# Fitting a nanobody to a helical surface of glutathione transferase

A surface that mixes hydrocarbon with charge poses a chemical problem: a binder must cover the nonpolar groups without depriving the charged ones of water or a partner. The site considered here, on glutathione transferase from *Acrobeloides nanus*, is such a surface. It is largely helical, with aliphatic and aromatic side chains set among lysines and arginines. The binder is a 126-residue nanobody.

Target sequence: MVLAGCSEEDKETCFKEKFMPAVEKTFPVLIRYLRESESGFFFKSGVSWVDFFIANKVLSLNGFHPELFEKYNELKEHCDRVHSLPQLKNYLEKREKTPF

Starting nanobody: QVQLVESGGGLVQAGDSLRLSCAASGRIDDLYIMAWFRQAPGKEREFVAAIFWSEGEVYYADSVRGRFTISKDNAKNTVNLRMNSLKSEDTAIYYCAAEHFFFFLLYLFGEGPDYWGQGTQVTVSS

The predicted pose of the binder on its target:
């Protein structure tokens, strides 16, 4: 819910009227790009920072709304794939060293 | 609901530094990602840097990592891009964007509005 811009008073209304429509509009497009790459990652060349960015947020969302990933299972599978990578540790170390 | 104004562009020489600023008018939601994109003549718009407004988590395109620094100032409702070691290939119109996470993901793949605002021109002469 937090990731869809829900900053107002009624969390249930925000979930139904902002969060779920945003998911339904955007997740199919992400899955299409993931399929089209044919690499198991968002780019044909393999894993990149985009995969870490997306997988990190999918992990958080799965913790709060696991039911979403019954329909959008391919995003959860991608998330699991990314989090099993040794490159994830290297990416996280580089990100933590940014100058601010 | 959020209006964005970019500033700080100009003509500089390779190796110079420049600071871009993006002022937001209106309320910035804690859930927003504030970002810089750029578009060079004849090229597609590309992602440069992003900052999560609430957490302060930052991300950079590989082409600018180590040279550019994105930062925010909550008191001034601004996002800044400090650009060091500028190269001729950094020449572009730079656009500030604010978007909620799900729609921002689409921007990373070139999905976005047809109109991005005026932007601020950065020209790096060699």
């Amino acid at each position: 819910m937090v990731l869809a811009g829900c900053s107002e008073e009624d969390k249930e209304t925000c979930f139904k009227e902002k969060f779920m429509p945003a998911v339904e509009k955007t997740f199919p497009v992400l899955i299409r790009y993931l399929r089209e790459s044919e690499s198991g990652f968002f780019f044909k060349s393999g894993v990149s920072w985009v995969d870490f960015f997306i997988a990190n947020k999918v992990l958080s969302l799965n913790g709060f709304h696991p039911e979403l990933f019954e329909k959008y299972n391919e995003l959860k599978e991608h998330c699991d794939r990314v989090h099993s990578l040794p490159q994830l540790k290297n990416y996280l170390e580089k990100r933590e060293k940014t100058p601010f | 609901q959020v209006q964005l104004v970019e500033s700080g562009g100009g003509l500089v020489q390779a190796g110079d530094s420049l600071r871009l600023s993006c002022a937001a008018s209106g309320r910035i939601d804690d859930l927003y990602i504030m970002a810089w994109f750029r578009q060079a003549p004849g090229k597609e718009r590309e992602f440069v840097a992003a900052i999560f407004w609430s957490e302060g988590e930052v991300y950079y395109a590989d082409s600018v990592r180590g040279r550019f620094t994105i930062s925010k100032d909550n008191a001034k409702n601004t996002v800044n891009l400090r650009m060091n070691s500028l190269k001729s290939e950094d020449t572009a119109i730079y656009y500030c964007a604010a978007e909620h996470f799900f729609f921002f993901l689409l921007y990373l793949f070139g999905e976005g509005p047809d109109y991005w605002g005026q932007g601020t021109q950065v020209t790096v002469s060699s």

All structures and outcomes are computed, so every statement about binding is a prediction rather than a measurement. Residues are numbered sequentially along each chain, without an antibody numbering scheme. Mutations are always in the binder, and each candidate is built on and compared with the working design, the best so far. At the outset this is the starting nanobody, which has no reliable placement on the target.

## 1. H100W

H100W replaces a CDR3 histidine that has no assignable contacts. The predicted effect on binding is essentially null. The binder remains unplaced, so a larger aromatic ring here seems insufficient to anchor it, and the starting sequence stays.

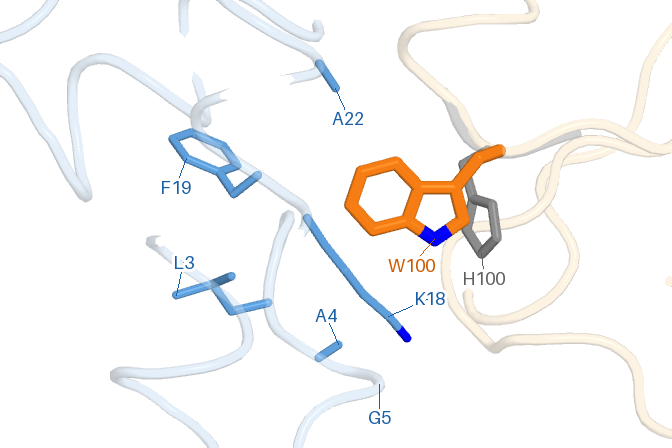
H100W near target L3, A4 and F19, with the old side chain gray, the new one orange and target residues blue. These views use one predicted model apiece and draw its polar contacts as dashes; the text follows the consensus of the predictions, so the two can differ.

## 2. L31G

L31G removes the side chain of a CDR1 leucine, likewise without defined contacts. The modelled complex suggests that this greatly tightens binding. The binder now adopts a definite position, with G31 lightly touching target V2, L3, A4 and G5. Glycine offers little surface of its own, so it probably helps by making room for the target's N-terminus or by letting the loop bend differently. This becomes the working design.

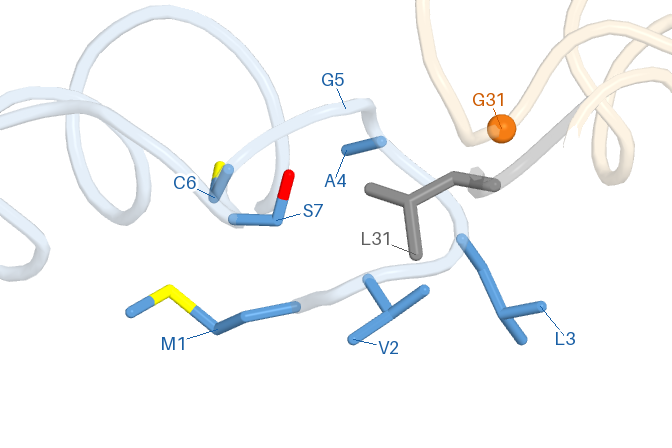
L31G beside target residues M1 through S7.

## 3. D29P

D29P changes a CDR1 aspartate that grazes target G5. Predicted affinity decreases, and the mutation is dropped. P29 keeps no steady contact, and two more distant contacts disappear: binder F101 with target L3, and binder F109 with target V50. Proline restricts the backbone, which may shift how the neighbouring loops sit.

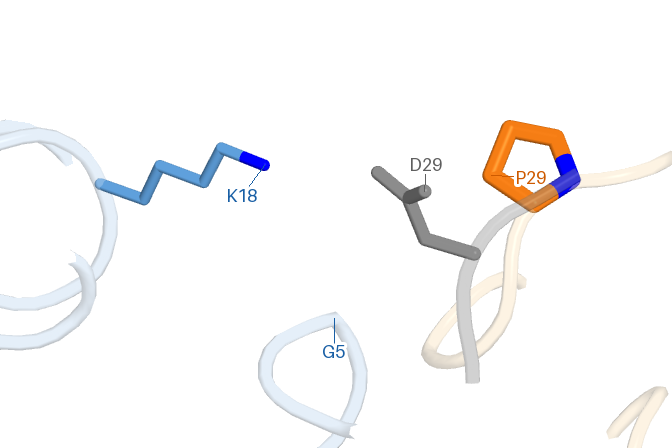
D29P with target G5 and K18.

## 4. V58L+Y59L+F102Y

In CDR2, V58 brushes target T98 and P99, and Y59 rests on target F53. In CDR3, F102 nestles among target L3, F19, A22, V23, T26, F27 and L61. With V58L+Y59L+F102Y, the modelled interaction loses much of its strength, and no reliable placement remains. Burying a tyrosine hydroxyl in that largely nonpolar pocket could be costly, although the three mutations cannot be separated.

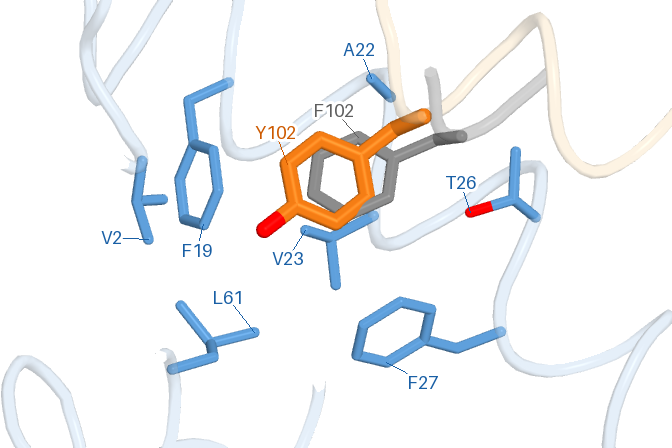
F102Y among target F19, A22, V23, T26, F27 and L61.

## 5. D30S+Y59L

D30S+Y59L alters a CDR1 aspartate that skims target V2 and G5, together with the tyrosine against target F53. Predicted binding strength is far lower than for the working design, and the complex loses its defined arrangement. The candidate gives up both a charge and an aromatic ring, and the contacts do not reveal which matters.

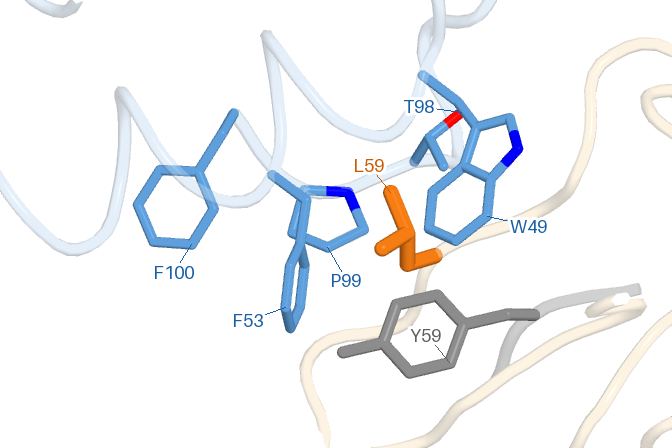
Y59L near target W49 and F53.

## 6. G31Q+F103L

G31 lies beside the target's N-terminus, while F103 in CDR3 covers target A22, K25 and T26. The predicted effect of G31Q+F103L is strongly unfavorable, leaving the binder without a settled position. Glutamine restores bulk where removing leucine helped, making crowding a plausible cause, but the lost ring at 103 may also contribute.

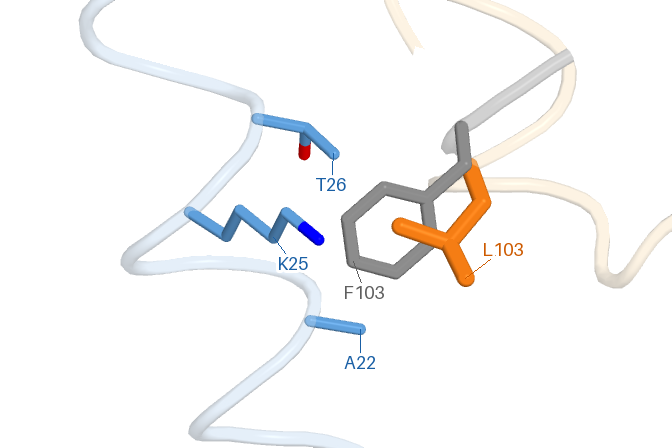
F103L against target A22, K25 and T26.

## 7. E57V+F102W+F103H

E57V+F102W+F103H changes a CDR2 glutamate with no steady contact, the pocket residue F102, and F103 beside target K25. The model suggests that the combination greatly loosens binding, and it finds no convincing placement. Tryptophan may overfill the pocket, histidine offers a smaller and more polar face, and valine removes a charge. None can be singled out.

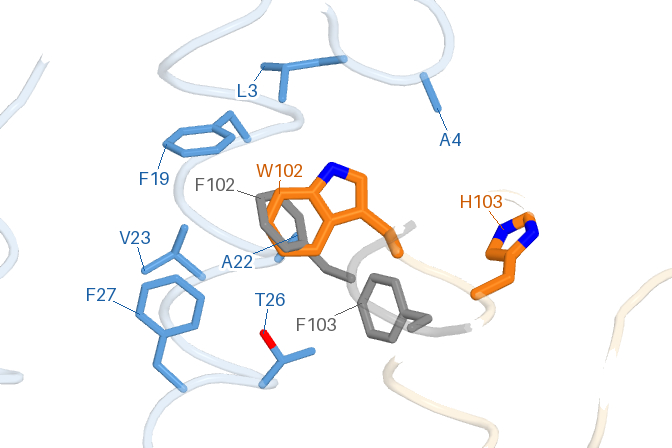
F102W and F103H near target F19, A22, V23, T26 and F27.

## 8. F52M+E57I+L106H

Binder F52 in CDR2 leans on target F53 and K57, binder E57 has no regular partner, and L106 in CDR3 meets target T26, V29 and L30. For F52M+E57I+L106H, predicted affinity falls sharply and the binding position becomes uncertain. A polar histidine seems ill suited to the valine and leucine opposite, though either CDR2 mutation could also be responsible.

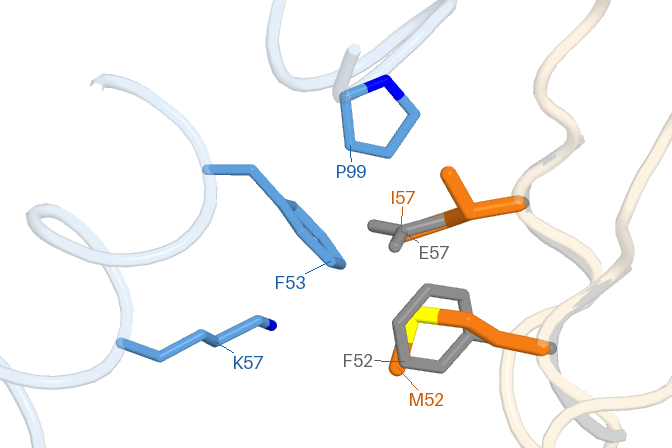
F52M and E57I, overlaid on the earlier design's pose, near target F53, K57 and P99.

## 9. H100Q+F109I

H100Q+F109I modifies two CDR3 residues. H100 grazes target L3 and A4, whereas F109 spreads across target L30, Y33, F42, F43, V50 and I54. The modelled interaction gains strength, and the candidate becomes the working design, retaining L31G.

Q100 forms a hydrogen bond to the backbone of target L3, and binder Y59 gains one to target K57. I109 keeps only target L30, Y33 and F42, and binder L105 loses target I54. The new polar bonds may outweigh the reduced packing, or the smaller isoleucine may let the loop settle better. Credit belongs to the pair.

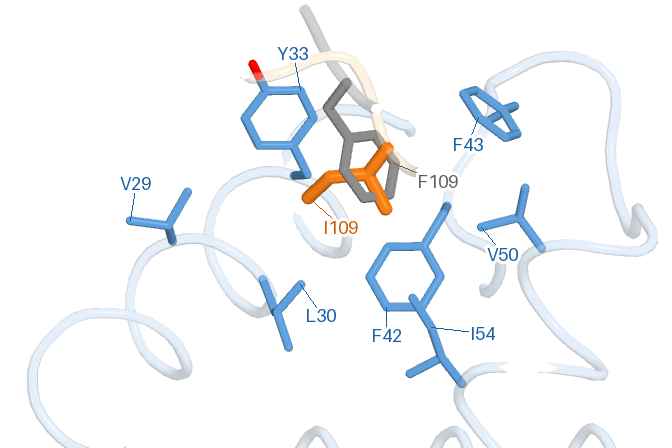
F109I among target L30, Y33, F42, F43, V50 and I54.

## 10. E57V+Y59L

Binder E57 still lacks a steady partner, while Y59 both contacts target F53 and hydrogen-bonds to target K57. Binding for E57V+Y59L is predicted to be far weaker, with no dependable placement. Both mutations remove groups able to interact with a lysine, a possible explanation that the pair alone cannot establish.

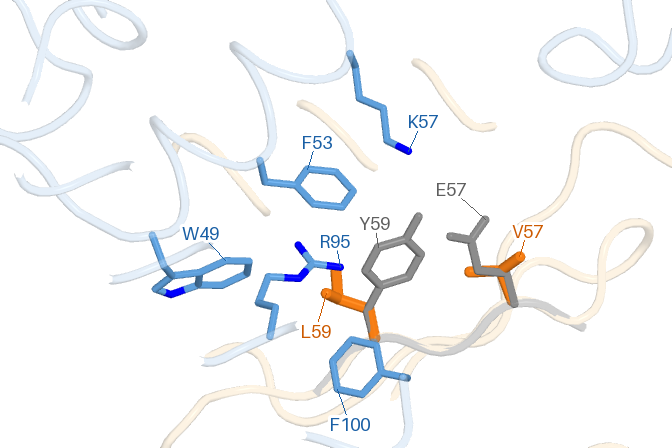
Y59L and E57V, overlaid on the earlier design's pose, near target W49, F53 and K57.

## 11. D30S

D30S, now alone, changes the aspartate at the edge of target V2 and G5. Its predicted effect is about null, and it is not kept. S30 lightly touches target G5 and C6, and binder F104 gains contact with target F53. The charge at this peripheral position appears dispensable in the present background.

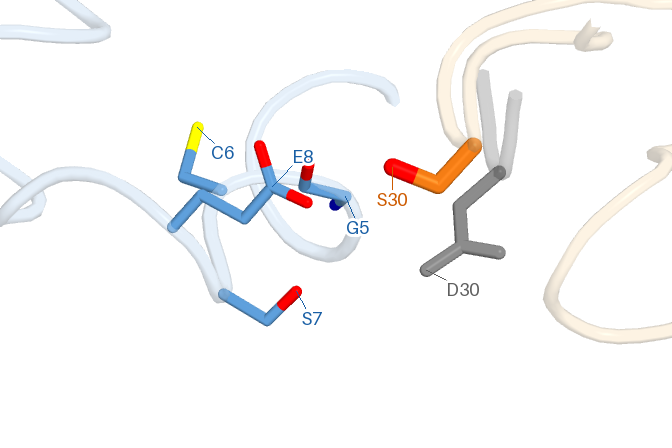
D30S beside target G5, C6, S7 and E8.

## 12. F103Y

F103Y adds a hydroxyl to the ring covering target A22, K25 and T26. The modelled complex suggests little change in binding, so the working design stands. Y103 meets the same three residues. The ring probably does the packing, with the hydroxyl accommodated toward solvent.

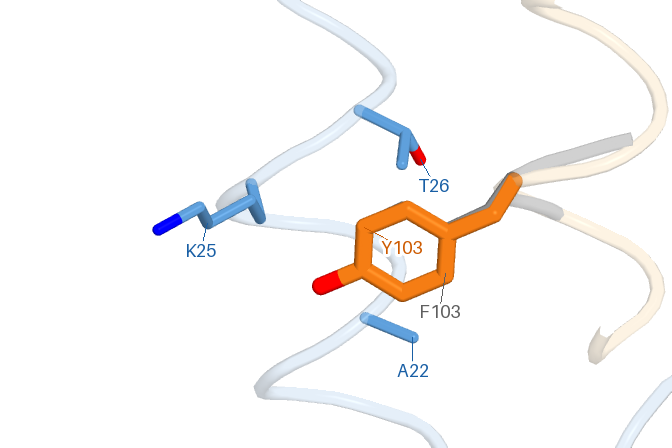
F103Y against target A22, K25 and T26.

## 13. D30E+F103W+L106H

D30E+F103W+L106H affects the aspartate near target V2 and G5, the ring over target A22, K25 and T26, and the leucine against target T26, V29 and L30. Predicted affinity drops steeply, and the binder can no longer be placed reliably. This second loss involving L106H is consistent with a need for nonpolar packing there, but the larger residues at 30 and 103 remain alternative causes.

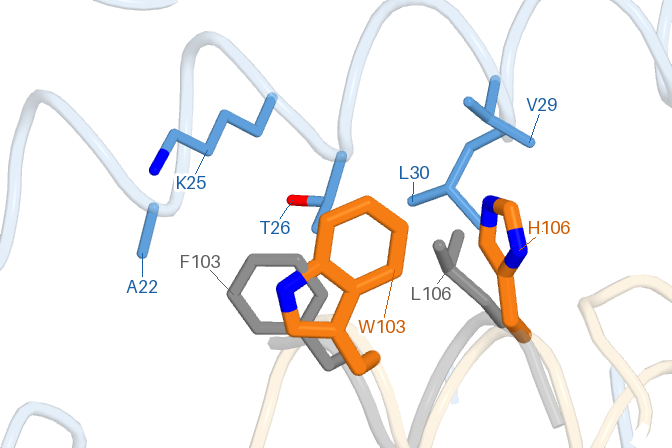
L106H and F103W, overlaid on the earlier design's pose, near target A22, K25, T26, V29 and L30.

## 14. E57V

E57V alone replaces the CDR2 glutamate that makes no steady target contact. The modelled interaction loses a great deal of strength. V57 makes no steady contact either, so the contacts do not explain the result. The glutamate may attract nearby positive charge, or the branched valine may distort the loop. E57V could therefore suffice to explain the losses in candidates 7 and 10, weakening the case against its companions there.

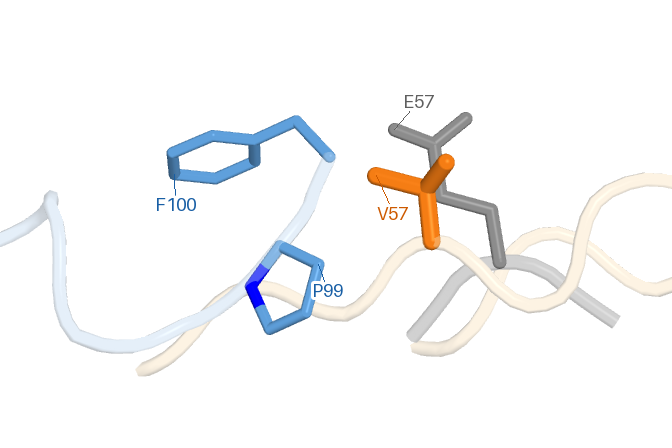
E57V near target P99 and F100.

## 15. F101Q+L106M+I109R

In CDR3, F101 contacts target L3, F53 and K57, L106 contacts target T26, V29 and L30, and I109 contacts target L30, Y33 and F42. Binding strength for F101Q+L106M+I109R seems far lower in the prediction, which yields no stable arrangement. Glutamine and arginine bring polar groups to mostly hydrophobic surfaces, probably at a cost in desolvation. Methionine is a milder change, but individual effects are unresolved.

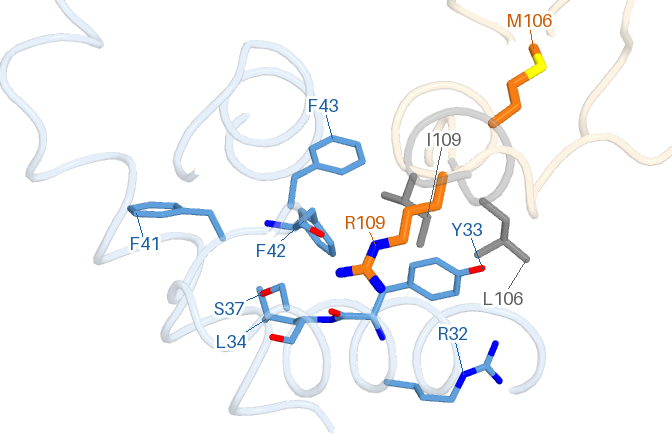
I109R and L106M, overlaid on the earlier design's pose, near target R32, Y33, F42 and F43.

## 16. G31S+F52L+L108F

G31 adjoins target V2 through G5, F52 now only brushes target L3 and K57, and L108 in CDR3 lies against target W49 and F53. The predicted effect of G31S+F52L+L108F is strongly unfavorable, and the placement is lost. Even serine may be too much at 31, though a bulkier residue at 108 or the missing ring at 52 could equally disturb the fit.

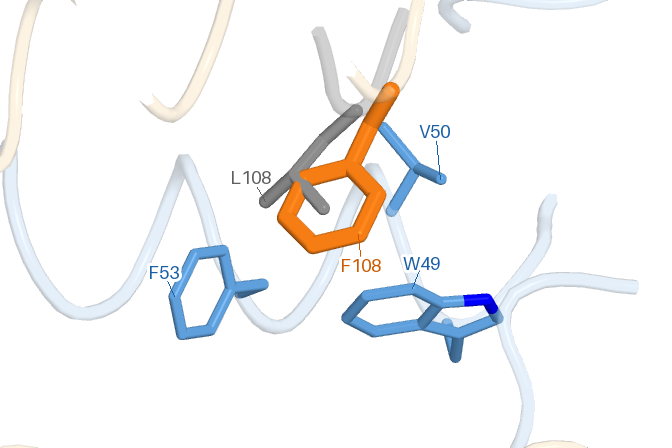
L108F beside target W49, V50 and F53.

## 17. V58I+Y59L+F103Y

V58 has no steady contact, Y59 touches target F53 and hydrogen-bonds to target K57, and F103 covers target A22, K25 and T26. The modelled complex suggests that V58I+Y59L+F103Y tightens binding, and all three mutations are kept.

I58 has no steady partner, and Y103 retains the old ring's contacts. L59 gives up the hydrogen bond but reaches target W49 as well as F53. Since F103Y alone changes little, the gain may arise in CDR2, although no mutation is isolated as its cause. Y59L also appears in three much poorer candidates, so its value may depend on its companions.

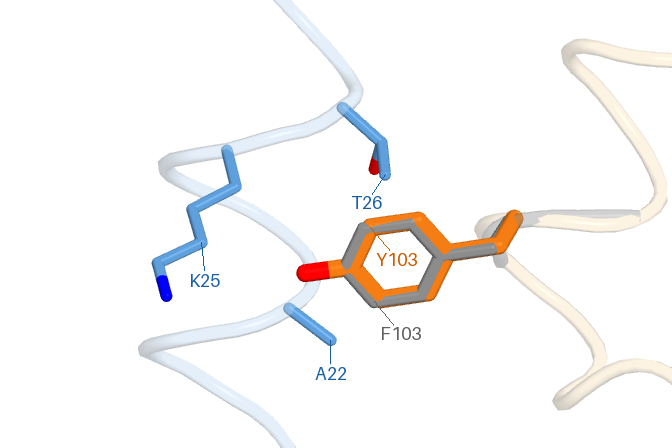
F103Y with target A22, K25 and T26.

## What this target wants from a binder

The best design overall carries L31G+V58I+Y59L+H100Q+F103Y+F109I. It is predicted to bind far better than the start, through a confidently modelled interface.

Final sequence: QVQLVESGGGLVQAGDSLRLSCAASGRIDDGYIMAWFRQAPGKEREFVAAIFWSEGEILYADSVRGRFTISKDNAKNTVNLRMNSLKSEDTAIYYCAAEQFFYFLLYLIGEGPDYWGQGTQVTVSS

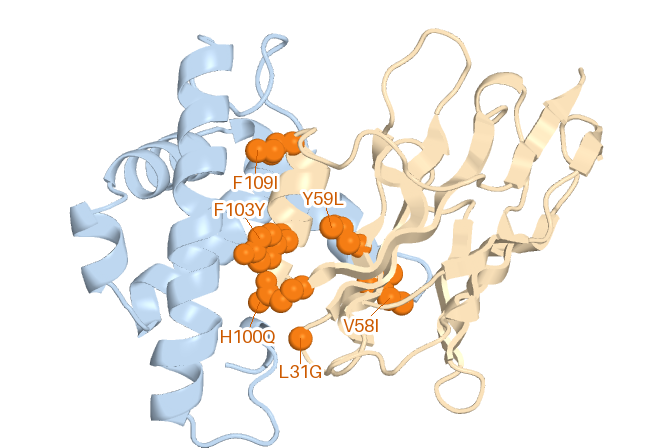
The whole final complex, with the target pale blue, the binder pale orange and side chains that differ from the start as orange spheres.

The predictions favor a broad hydrophobic face, supplied mainly by CDR3. Binder F102 fills the pocket formed by target F19, A22, V23, T26, F27 and L61, while phenylalanine or tyrosine at 103 covers target A22, K25 and T26. Aliphatic residues at binder 105, 106 and 109 surround target L30, with I109 extending to target Y33 and F42. Binder F47, F52, L59, F101 and L108 gather over the aromatic patch of target W49 and F53.

Polar groups complete the modelled interface. Binder R27 forms a salt bridge with target E8, and binder E111 hydrogen-bonds to target Y33. Binder E57 now forms a salt bridge with target K57, which offers one possible reason for retaining its charge. Near the target's N-terminus, the predictions favor glycine at 31 and, in combination with I109, glutamine at 100, while position 30 tolerates serine.

The clearest changes to avoid are proline at 29 and valine at 57, each predicted to weaken binding on its own. Combined mutations argue more tentatively against any side chain at 31, a larger ring at 102, and polar or charged residues at 101, 106 and 109.